The target was a lipocalin/cytosolic fatty-acid binding domain-containing protein from Arcobacteraceae.

Target sequence: MVITQTPYVLAKAPAPVNYLNAKQFSGLWYEIARTYNDFEKDCVGSTVEYKHVEPLKYEIINKCFKNTFDGKIIEYNGTAKPSNGKDMSEIDMTYFWVFTKEYRIINLDENYEWAVVSDIDMKTLWIINRKPFMKKEKLDNIVASLDKHMDTSKLIYTPHKKKED

Starting nanobody, numbered sequentially along the chain: QVQLVESGGGSVQAGGSLRLSCAASGSDFDRIVMGWYRQAPGKQRELVAAIIFVDETKYADFVKGRFTISRDNAKNTVYLQMNSLKPEDTAVYYCKAHIEFIDDDTTGQDYWGQGTQVTVSS

Co-folded model of the target and the binder:
Amino acid sequence: MVITQTPYVLAKAPAPVNYLNAKQFSGLWYEIARTYNDFEKDCVGSTVEYKHVEPLKYEIINKCFKNTFDGKIIEYNGTAKPSNGKDMSEIDMTYFWVFTKEYRIINLDENYEWAVVSDIDMKTLWIINRKPFMKKEKLDNIVASLDKHMDTSKLIYTPHKKKED
Amino acid sequence: QVQLVESGGGSVQAGGSLRLSCAASGSDFDRIVMGWYRQAPGKQRELVAAIIFVDETKYADFVKGRFTISRDNAKNTVYLQMNSLKPEDTAVYYCKAHIEFIDDDTTGQDYWGQGTQVTVSS
């Protein structure tokens, strides 16, 4: 009888999207929600930009404001290449020259207006959008689709500056 | 400016252990990536281990569980515990810091220590 620990069995991420157009996916995305991660522990207004620099490569720029929207800008740079050698639906993201993890685009709007990105174990996840705000109904539907894969109560909803107009 | 001070190098017999330390000073940055590299005579400098935050680590394949990188955030110091040392581990070991922080006056930069000699005799 083995009773010394209960291993946490993580749900595997859903399959990646069948197709991802690397050029249409490129550009600036606003983070709408995320799981906890040490990179963003004191971030507000987080964004990620995927610069399509080669057919099978992005340069990645992550930015946020430290603690408040008046805080210093924090920037982290990385690269992304296909894990499968073919397309960006599965990507190896490398930060800080040595830290590489595999991620998937597990859900993608047909018009490339929003996306869900996760690691293969669903330990880290982002909901991203072309605009800094997302209608509540749409966000709720995306979050509900994640309930069978993760504990969605752990999602952190990212603040963004309110639009004056 | 960041200054890196390595210590803990020296000579040891094969199978022995050494603990390297690297203290970072002169920096207000709380987002430092720290690592250890080594360079044997006639060889390229190569990664040994890196750590970000408290618990995210990366090891070169040749380490094979023999070395452990760790960080004491209160002292802003990174350690490399080297066990089961082999003669092929003989090299100068360099501490590296990378600071990823951008404001009007700052760009991401790499900082290197002066190196500490590790010699493993058979």
């Amino acid at each position: 009888m083995v009773i010394t620990q209960t291993p946490y069995v993580l749900a595997k991420a859903p399959a990646p999207v069948n197709y991802l157009n690397a050029k249409q996916f490129s550009g600036l995305w606003y983070e709408i929600a995320r799981t906890y991660n040490d990179f963003e522990k004191d971030c507000v207004g987080s964004t990620v930009e995927y610069k399509h620099v080669e057919p099978l490569k992005y340069e990645i720029i992550n930015k946020c404001f430290k603690n408040t929207f008046d805080g210093k800008i924090i920037e982290y740079n990385g690269t992304a290449k296909p894990s499968n050698g073919k397309d960006m639906s599965e990507i190896d993201m490398t930060y800080f020259w040595v830290f590489t993890k595999e991620y998937r685009i597990i859900n993608l709007d047909e018009n490339y207006e929003w996306a869900v990105v996760s690691d293969i174990d669903m330990k880290t996840l982002w909901i991203i959008n072309r605009k800094p705000f997302m209608k509540k109904e749409k966000l709720d539907n995306i979050v509900a689709s994640l309930d069978k894969h993760m504990d969605t109560s752990k999602l952190i909803y990212t603040p963004h500056k309110k639009k004056e107009d | 400016q960041v200054q890196l001070v390595e210590s803990g190098g020296g000579s040891v017999q094969a199978g022995g252990s050494l603990r390297l330390s690297c203290a970072a000073s002169g920096s207000d940055f709380d987002r430092i990536v720290m690592g250890w590299y080594r360079q044997a005579p006639g060889k390229q400098r190569e990664l040994v281990a890196a750590i970000i935050f408290v618990d995210e680590t990366k090891y070169a394949d040749f380490v094979k569980g023999r070395f452990t990188i760790s960080r004491d955030n209160a002292k802003n110091t990174v350690y490399l515990q080297m066990n089961s040392l082999k003669p092929e581990d003989t090299a100068v070991y360099y501490c590296k810091a990378h600071i990823e922080f951008i404001d009007d006056d700052t760009t991401g930069q790499d900082y290197w220590g002066q190196g500490t000699q590790v010699t493993v005799s058979s």

All structures and outcomes here were computed rather than measured, with each effect inferred by comparing predicted interfaces.

The first variant carried E100M in CDR3, where the binder's glutamate lay against the target's Y76 and F96. It was a better predicted binder than the starting design and became the incumbent. M100 kept the contact with F96 and formed a backbone-to-backbone hydrogen bond with target E75, while binder D28 and D30 gained salt bridges to target K66 and K41, respectively. Methionine probably suited these aromatic surroundings because it is flexible and avoids the cost of partly burying a charge.

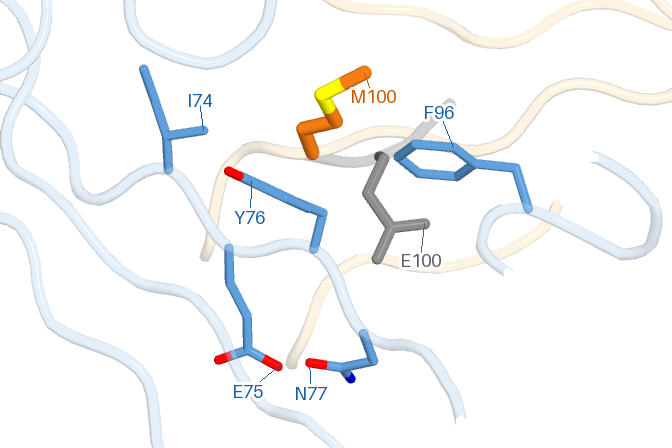
E100M is shown with target I74, E75, Y76, N77 and F96, with the old side chain in gray, the new one in orange and the target's residues in blue. These views use one predicted model apiece and draw its polar contacts as dashes; the text counts only contacts that most of the models share.

I102G removed a CDR3 side chain that rested on target I73 and E75, at a residue whose backbone also hydrogen-bonded to that of I73. The mutation was predicted to impair binding and was dropped. Glycine lost those contacts and only grazed target K72. Isoleucine favors an extended backbone, so it may have both covered the target's strand and held the loop in shape to pair with it.

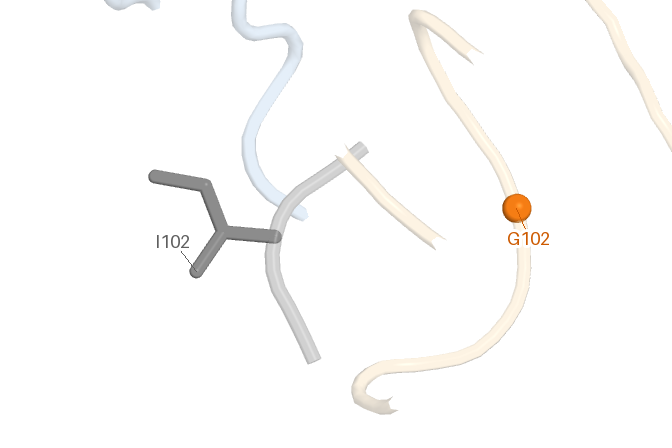
I102G is shown with the old binder laid onto the new pose, with no target residue near enough to be drawn.

Next door, F101Y added a hydroxyl to a CDR3 ring that contacted target K66, K72 and I74. Predicted binding improved, and the mutation joined E100M in the incumbent. Y101 kept the same neighbors and added a hydrogen bond to K66, although binder D30 lost its salt bridge to target K41. A ring with a polar tip plausibly fitted the lysines, which have greasy stems and charged ends, though the new bond need not have been the whole explanation.

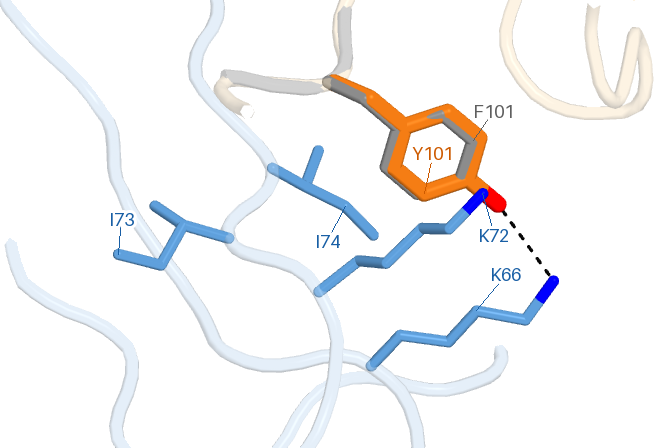
F101Y is shown with target K66, K72, I73 and I74.

In CDR1, V33R replaced a valine nestled against target F96 and W97. This variant was a far poorer predicted binder than the incumbent. R33 still reached F96 but no longer W97, and binder I52 lost contact with target F39. A long, charged side chain was probably hard to accommodate where a compact, nonpolar one had met the target's rings.

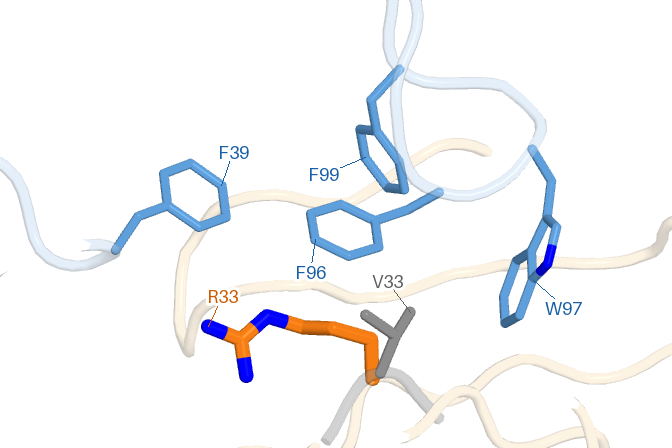
V33R is shown with target F39, F96, W97 and F99.

I52L shifted the branch point of a CDR2 side chain that touched target F39, F96 and F99. Predicted binding was essentially unchanged, so the incumbent stayed. Leucine met the same phenylalanines, and nearby, binder V54 took over from F53 in contacting target D38. This aromatic cluster seemed to accept either aliphatic shape at the same volume.

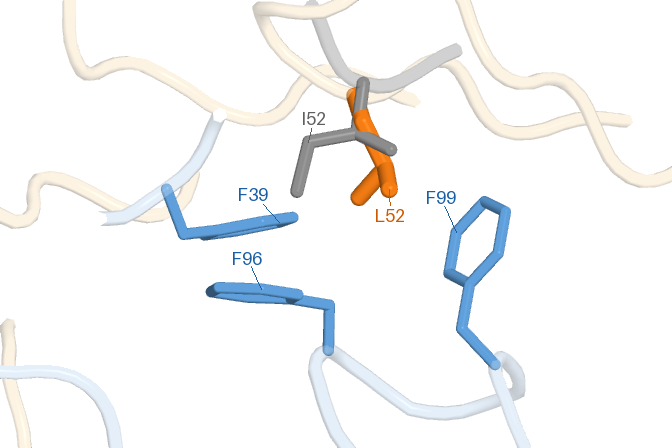
I52L is shown with target F39, F96 and F99.

T57S trimmed a methyl group from a CDR2 residue that only brushed target F99. The variant was predicted to bind about as well as the incumbent and was not kept. Serine was just as marginal a contact, which suggested that the methyl had contributed little.

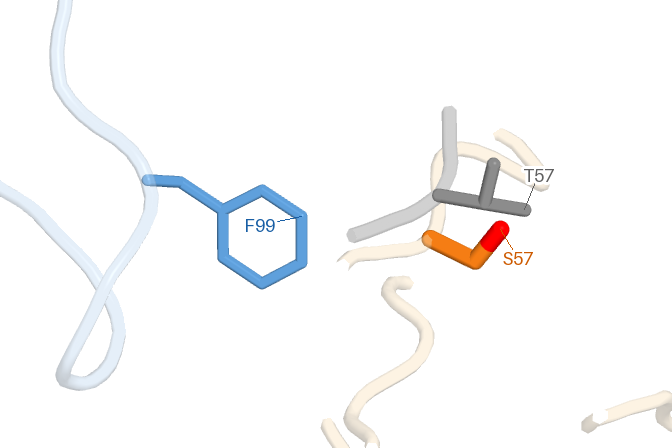
T57S is shown with target F99.

D30T+I51V+D110S altered all three CDRs. Binder D30 had formed a salt bridge with target K66 while sitting near the like-charged D42, whereas binder I51 and D110 had only skimmed target F99 and W97, respectively. Together the mutations were predicted to impair binding severely, and none was retained. T30 hydrogen-bonded to target K41 in place of the salt bridge, V51 remained peripheral, and S110 had no consistent contact with the target. Losing the charge pair with K66 may have outweighed any relief from repulsion by D42, but the damage could not be assigned to a single mutation.

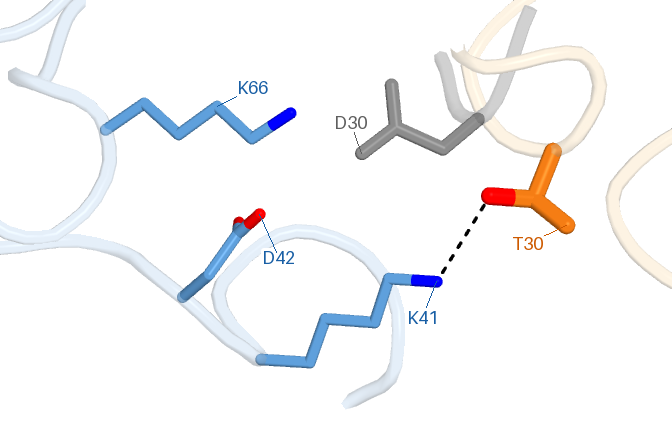
D30T is shown with target K41, D42 and K66.

Another combination, I52L+K58H+H98Y, changed residues facing the target's hydrophobic patch. In CDR2, I52 had touched target F39, F96 and F99, and K58 had lain against target V98 and F99. In CDR3, H98 had contacted target F96 and W97. The result was a far better predicted binder, and it became the incumbent with E100M and F101Y still in place.

Binder Y98 kept the histidine's partners, extended to target Y76 and hydrogen-bonded to the backbone of target N77. H58 had the same neighbors as the lysine, L52 no longer reached F39, and binder M100 added contacts with target I74 and Y76. The tyrosine offered the most visible explanation, with a larger ring to span the aromatic patch and a hydroxyl to anchor it. I52L alone had been neutral, but this variant could not apportion the credit.

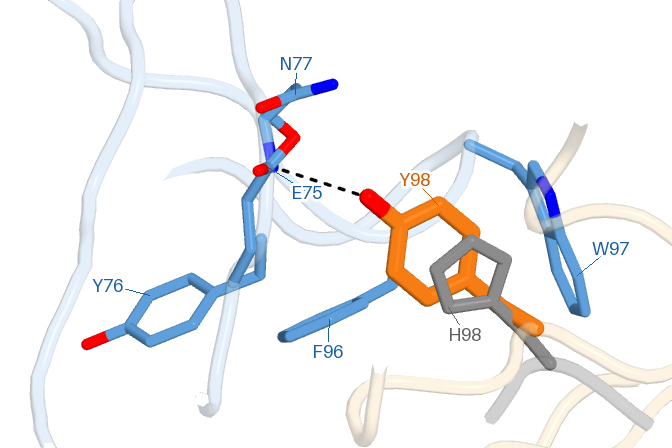
H98Y is shown with target E75, Y76, N77, F96 and W97.

In the new incumbent, CDR3 residue D110 hydrogen-bonded to target W97, and D110Y put an aromatic ring in its place. That made for a poorer predicted binder, and the aspartate stayed. Y110 lay against W97 without the hydrogen bond, while binder Y98 lost its contact with W97 and binder Q109 lost its hydrogen bond to target N77. The added ring may have disturbed an arrangement that already served the tryptophan well.

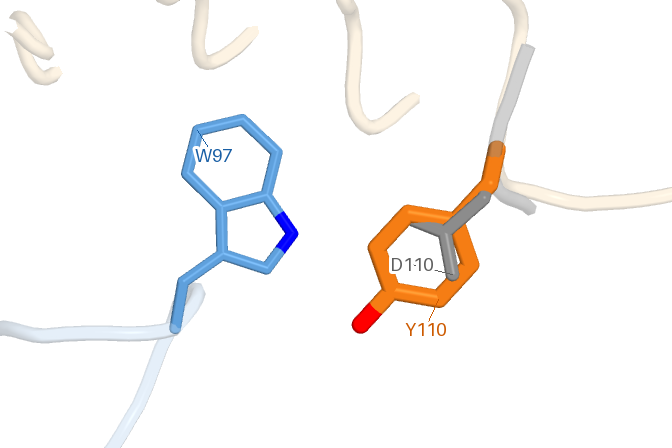
D110Y is shown with target W97.

Y101I exchanged the binder tyrosine that hydrogen-bonded to target K66 and lay against K66, K72 and I74 for a branched aliphatic residue. It made no appreciable difference to predicted binding, and tyrosine was retained. I101 contacted only K72, while binder D28 gained a salt bridge to K66, perhaps in compensation. Neither the ring nor its hydrogen bond appeared essential, and the contacts did not explain why isoleucine matched tyrosine when phenylalanine had fallen short in an earlier background.

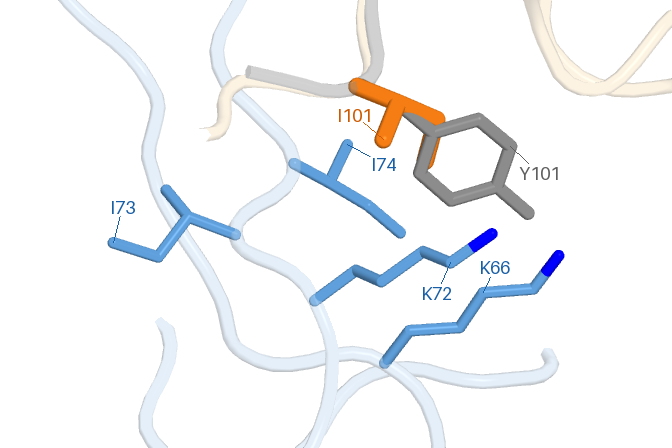
Y101I is shown with target K66, K72, I73 and I74.

Y101E placed a negative charge at the same site, where tyrosine had met the target's two lysines and I74. This variant was also level with the incumbent in predicted binding and did not replace it. E101 formed salt bridges with K66 and K72 and stayed against K72 and I74, while binder D28 and D30 switched lysine partners. The new charge pairs may merely have offset the lost ring, since exposed salt bridges must compete with water.

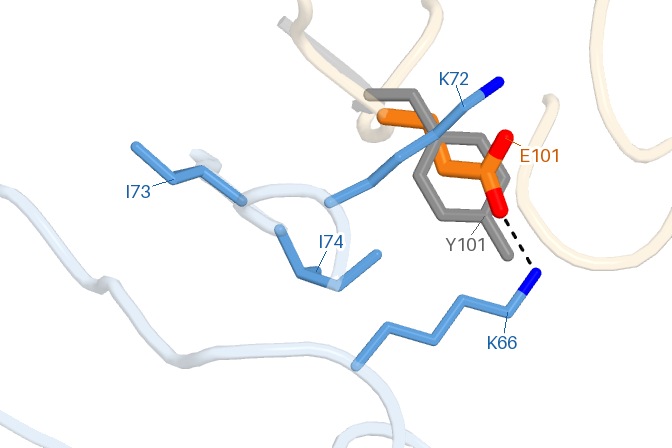
Y101E is shown with target K66, K72, I73 and I74.

With Y101S, the ring that lay along target K66, K72 and I74 gave way to a short side chain that still bore a hydroxyl. Binding was predicted to be greatly impaired, and the variant was discarded. S101 made only glancing contact with target K72, I73 and I74, and neighboring binder I102 lost its side-chain contacts with target I73 and E75. Position 101 therefore seemed to need enough length or bulk to reach the target and steady the loop, with considerable freedom in its chemistry.

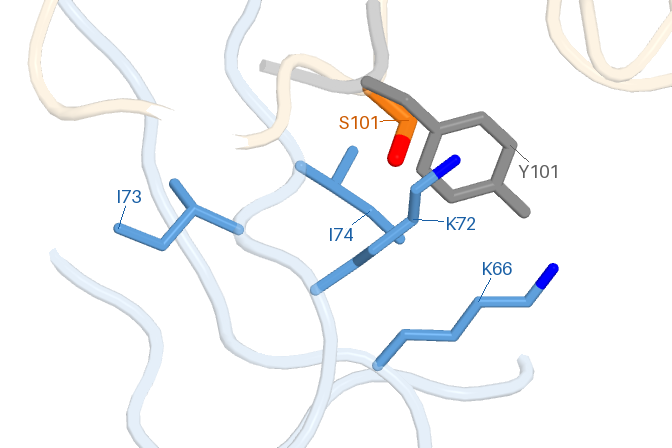
Y101S is shown with target K66, K72, I73 and I74.

H58K+Y98H+Y101I restored two starting residues and revisited isoleucine at position 101. In the incumbent, H58 touched target V98 and F99, Y98 spanned target Y76, F96 and W97 while bonding to the N77 backbone, and Y101 engaged target K66, K72 and I74. The combination was a poorer predicted binder and was set aside. K58 kept the same partners, but H98 reached neither Y76 nor N77, I101 lacked the K66 hydrogen bond and the I74 contact, and binder D110 lost its bond to W97. Because Y101I alone had been neutral, the reversions were the likelier cause. The contacts pointed to position 98, although it was never changed apart from position 58.

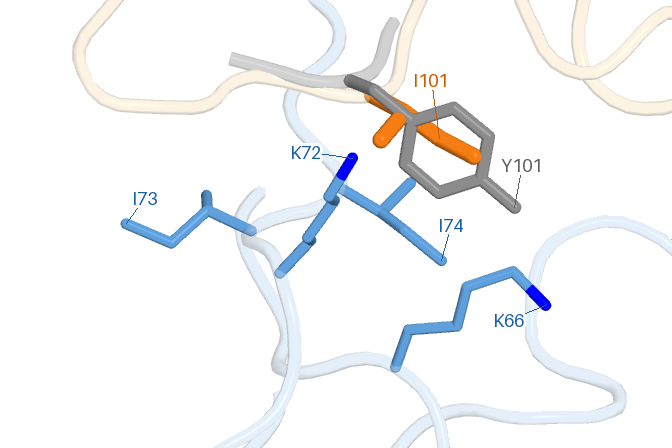
Y101I, as part of this combination, is shown with target K66, K72, I73 and I74.

G35D introduced a charged side chain at the end of CDR1, where glycine lay at the fringe of target W97. Predicted binding was badly impaired, so glycine stayed. D35 itself hardly engaged W97, but binder V33 and A50 both lost contact with it, and binder Q109 lost a hydrogen bond to the backbone of target E75. Glycine had probably left room for the tryptophan to settle among its neighbors, showing how a residue with little direct contact can still matter.

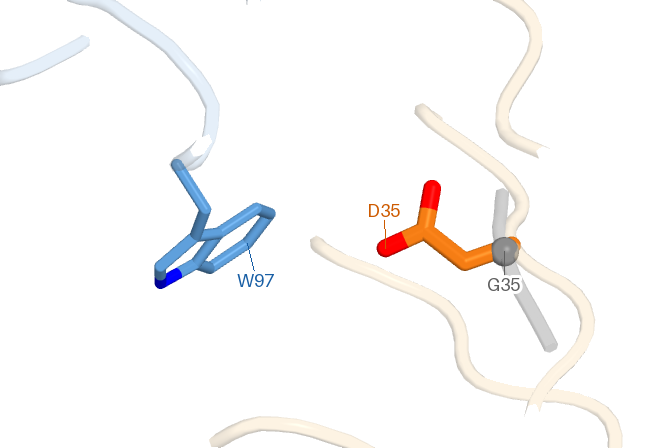
G35D is shown with target W97.

L52W enlarged the CDR2 leucine that sat against target F96 and F99. This was a much poorer predicted binder than the incumbent and was not adopted. W52 touched the same rings without gaining a partner, and binder Q109 lost its hydrogen bond to target N77. The contacts revealed little about so large a drop, but a site that accepted isoleucine and leucine may have been too tight for an indole.

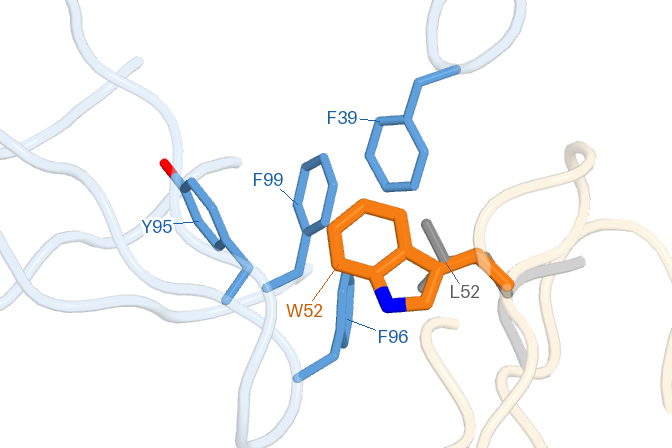
L52W is shown with target F39, Y95, F96 and F99.

The best design overall carried I52L+K58H+H98Y+E100M+F101Y. It was a far better predicted binder than the starting nanobody, and its interface was modelled with confidence.

Final sequence: QVQLVESGGGSVQAGGSLRLSCAASGSDFDRIVMGWYRQAPGKQRELVAAILFVDETHYADFVKGRFTISRDNAKNTVYLQMNSLKPEDTAVYYCKAYIMYIDDDTTGQDYWGQGTQVTVSS

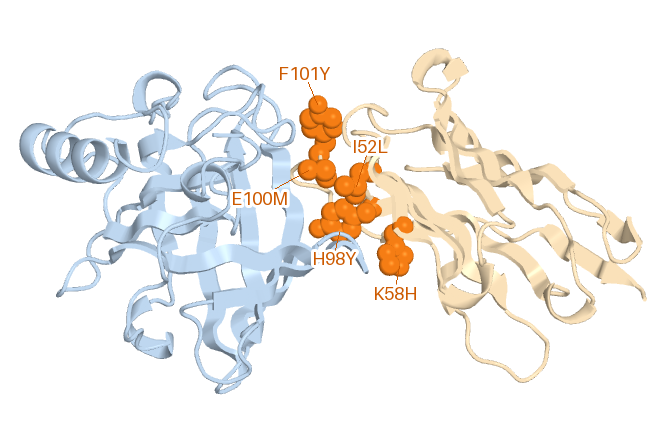
The whole final complex is shown with the target in pale blue, the binder in pale orange and the side chains that differ from the start as orange spheres.

For this target, the predictions favored a close, mostly uncharged fit around its F96, W97, V98 and F99. On the binder, that meant compact valine at 33, glycine at 35 and leucine or isoleucine at 52. Tyrosine at 98, accompanied by histidine at 58, linked this patch to target Y76 and N77, and aspartate at 110 supplied a hydrogen bond to W97.

Along the target's strand from I73 to N77, the predictions favored methionine at binder position 100 and isoleucine at 102, both making backbone hydrogen bonds. Position 101 called for a substantial side chain near target K66 and K72, with tyrosine, isoleucine and glutamate faring alike. Salt bridges from binder D28, D30 and R31 to target K72, K66 and D42, respectively, completed the modelled interface, though none was tested alone. The changes to avoid were arginine at 33 or aspartate at 35 beside the aromatic patch, a bulky ring at 52 or 110, and very small residues at 101 or 102.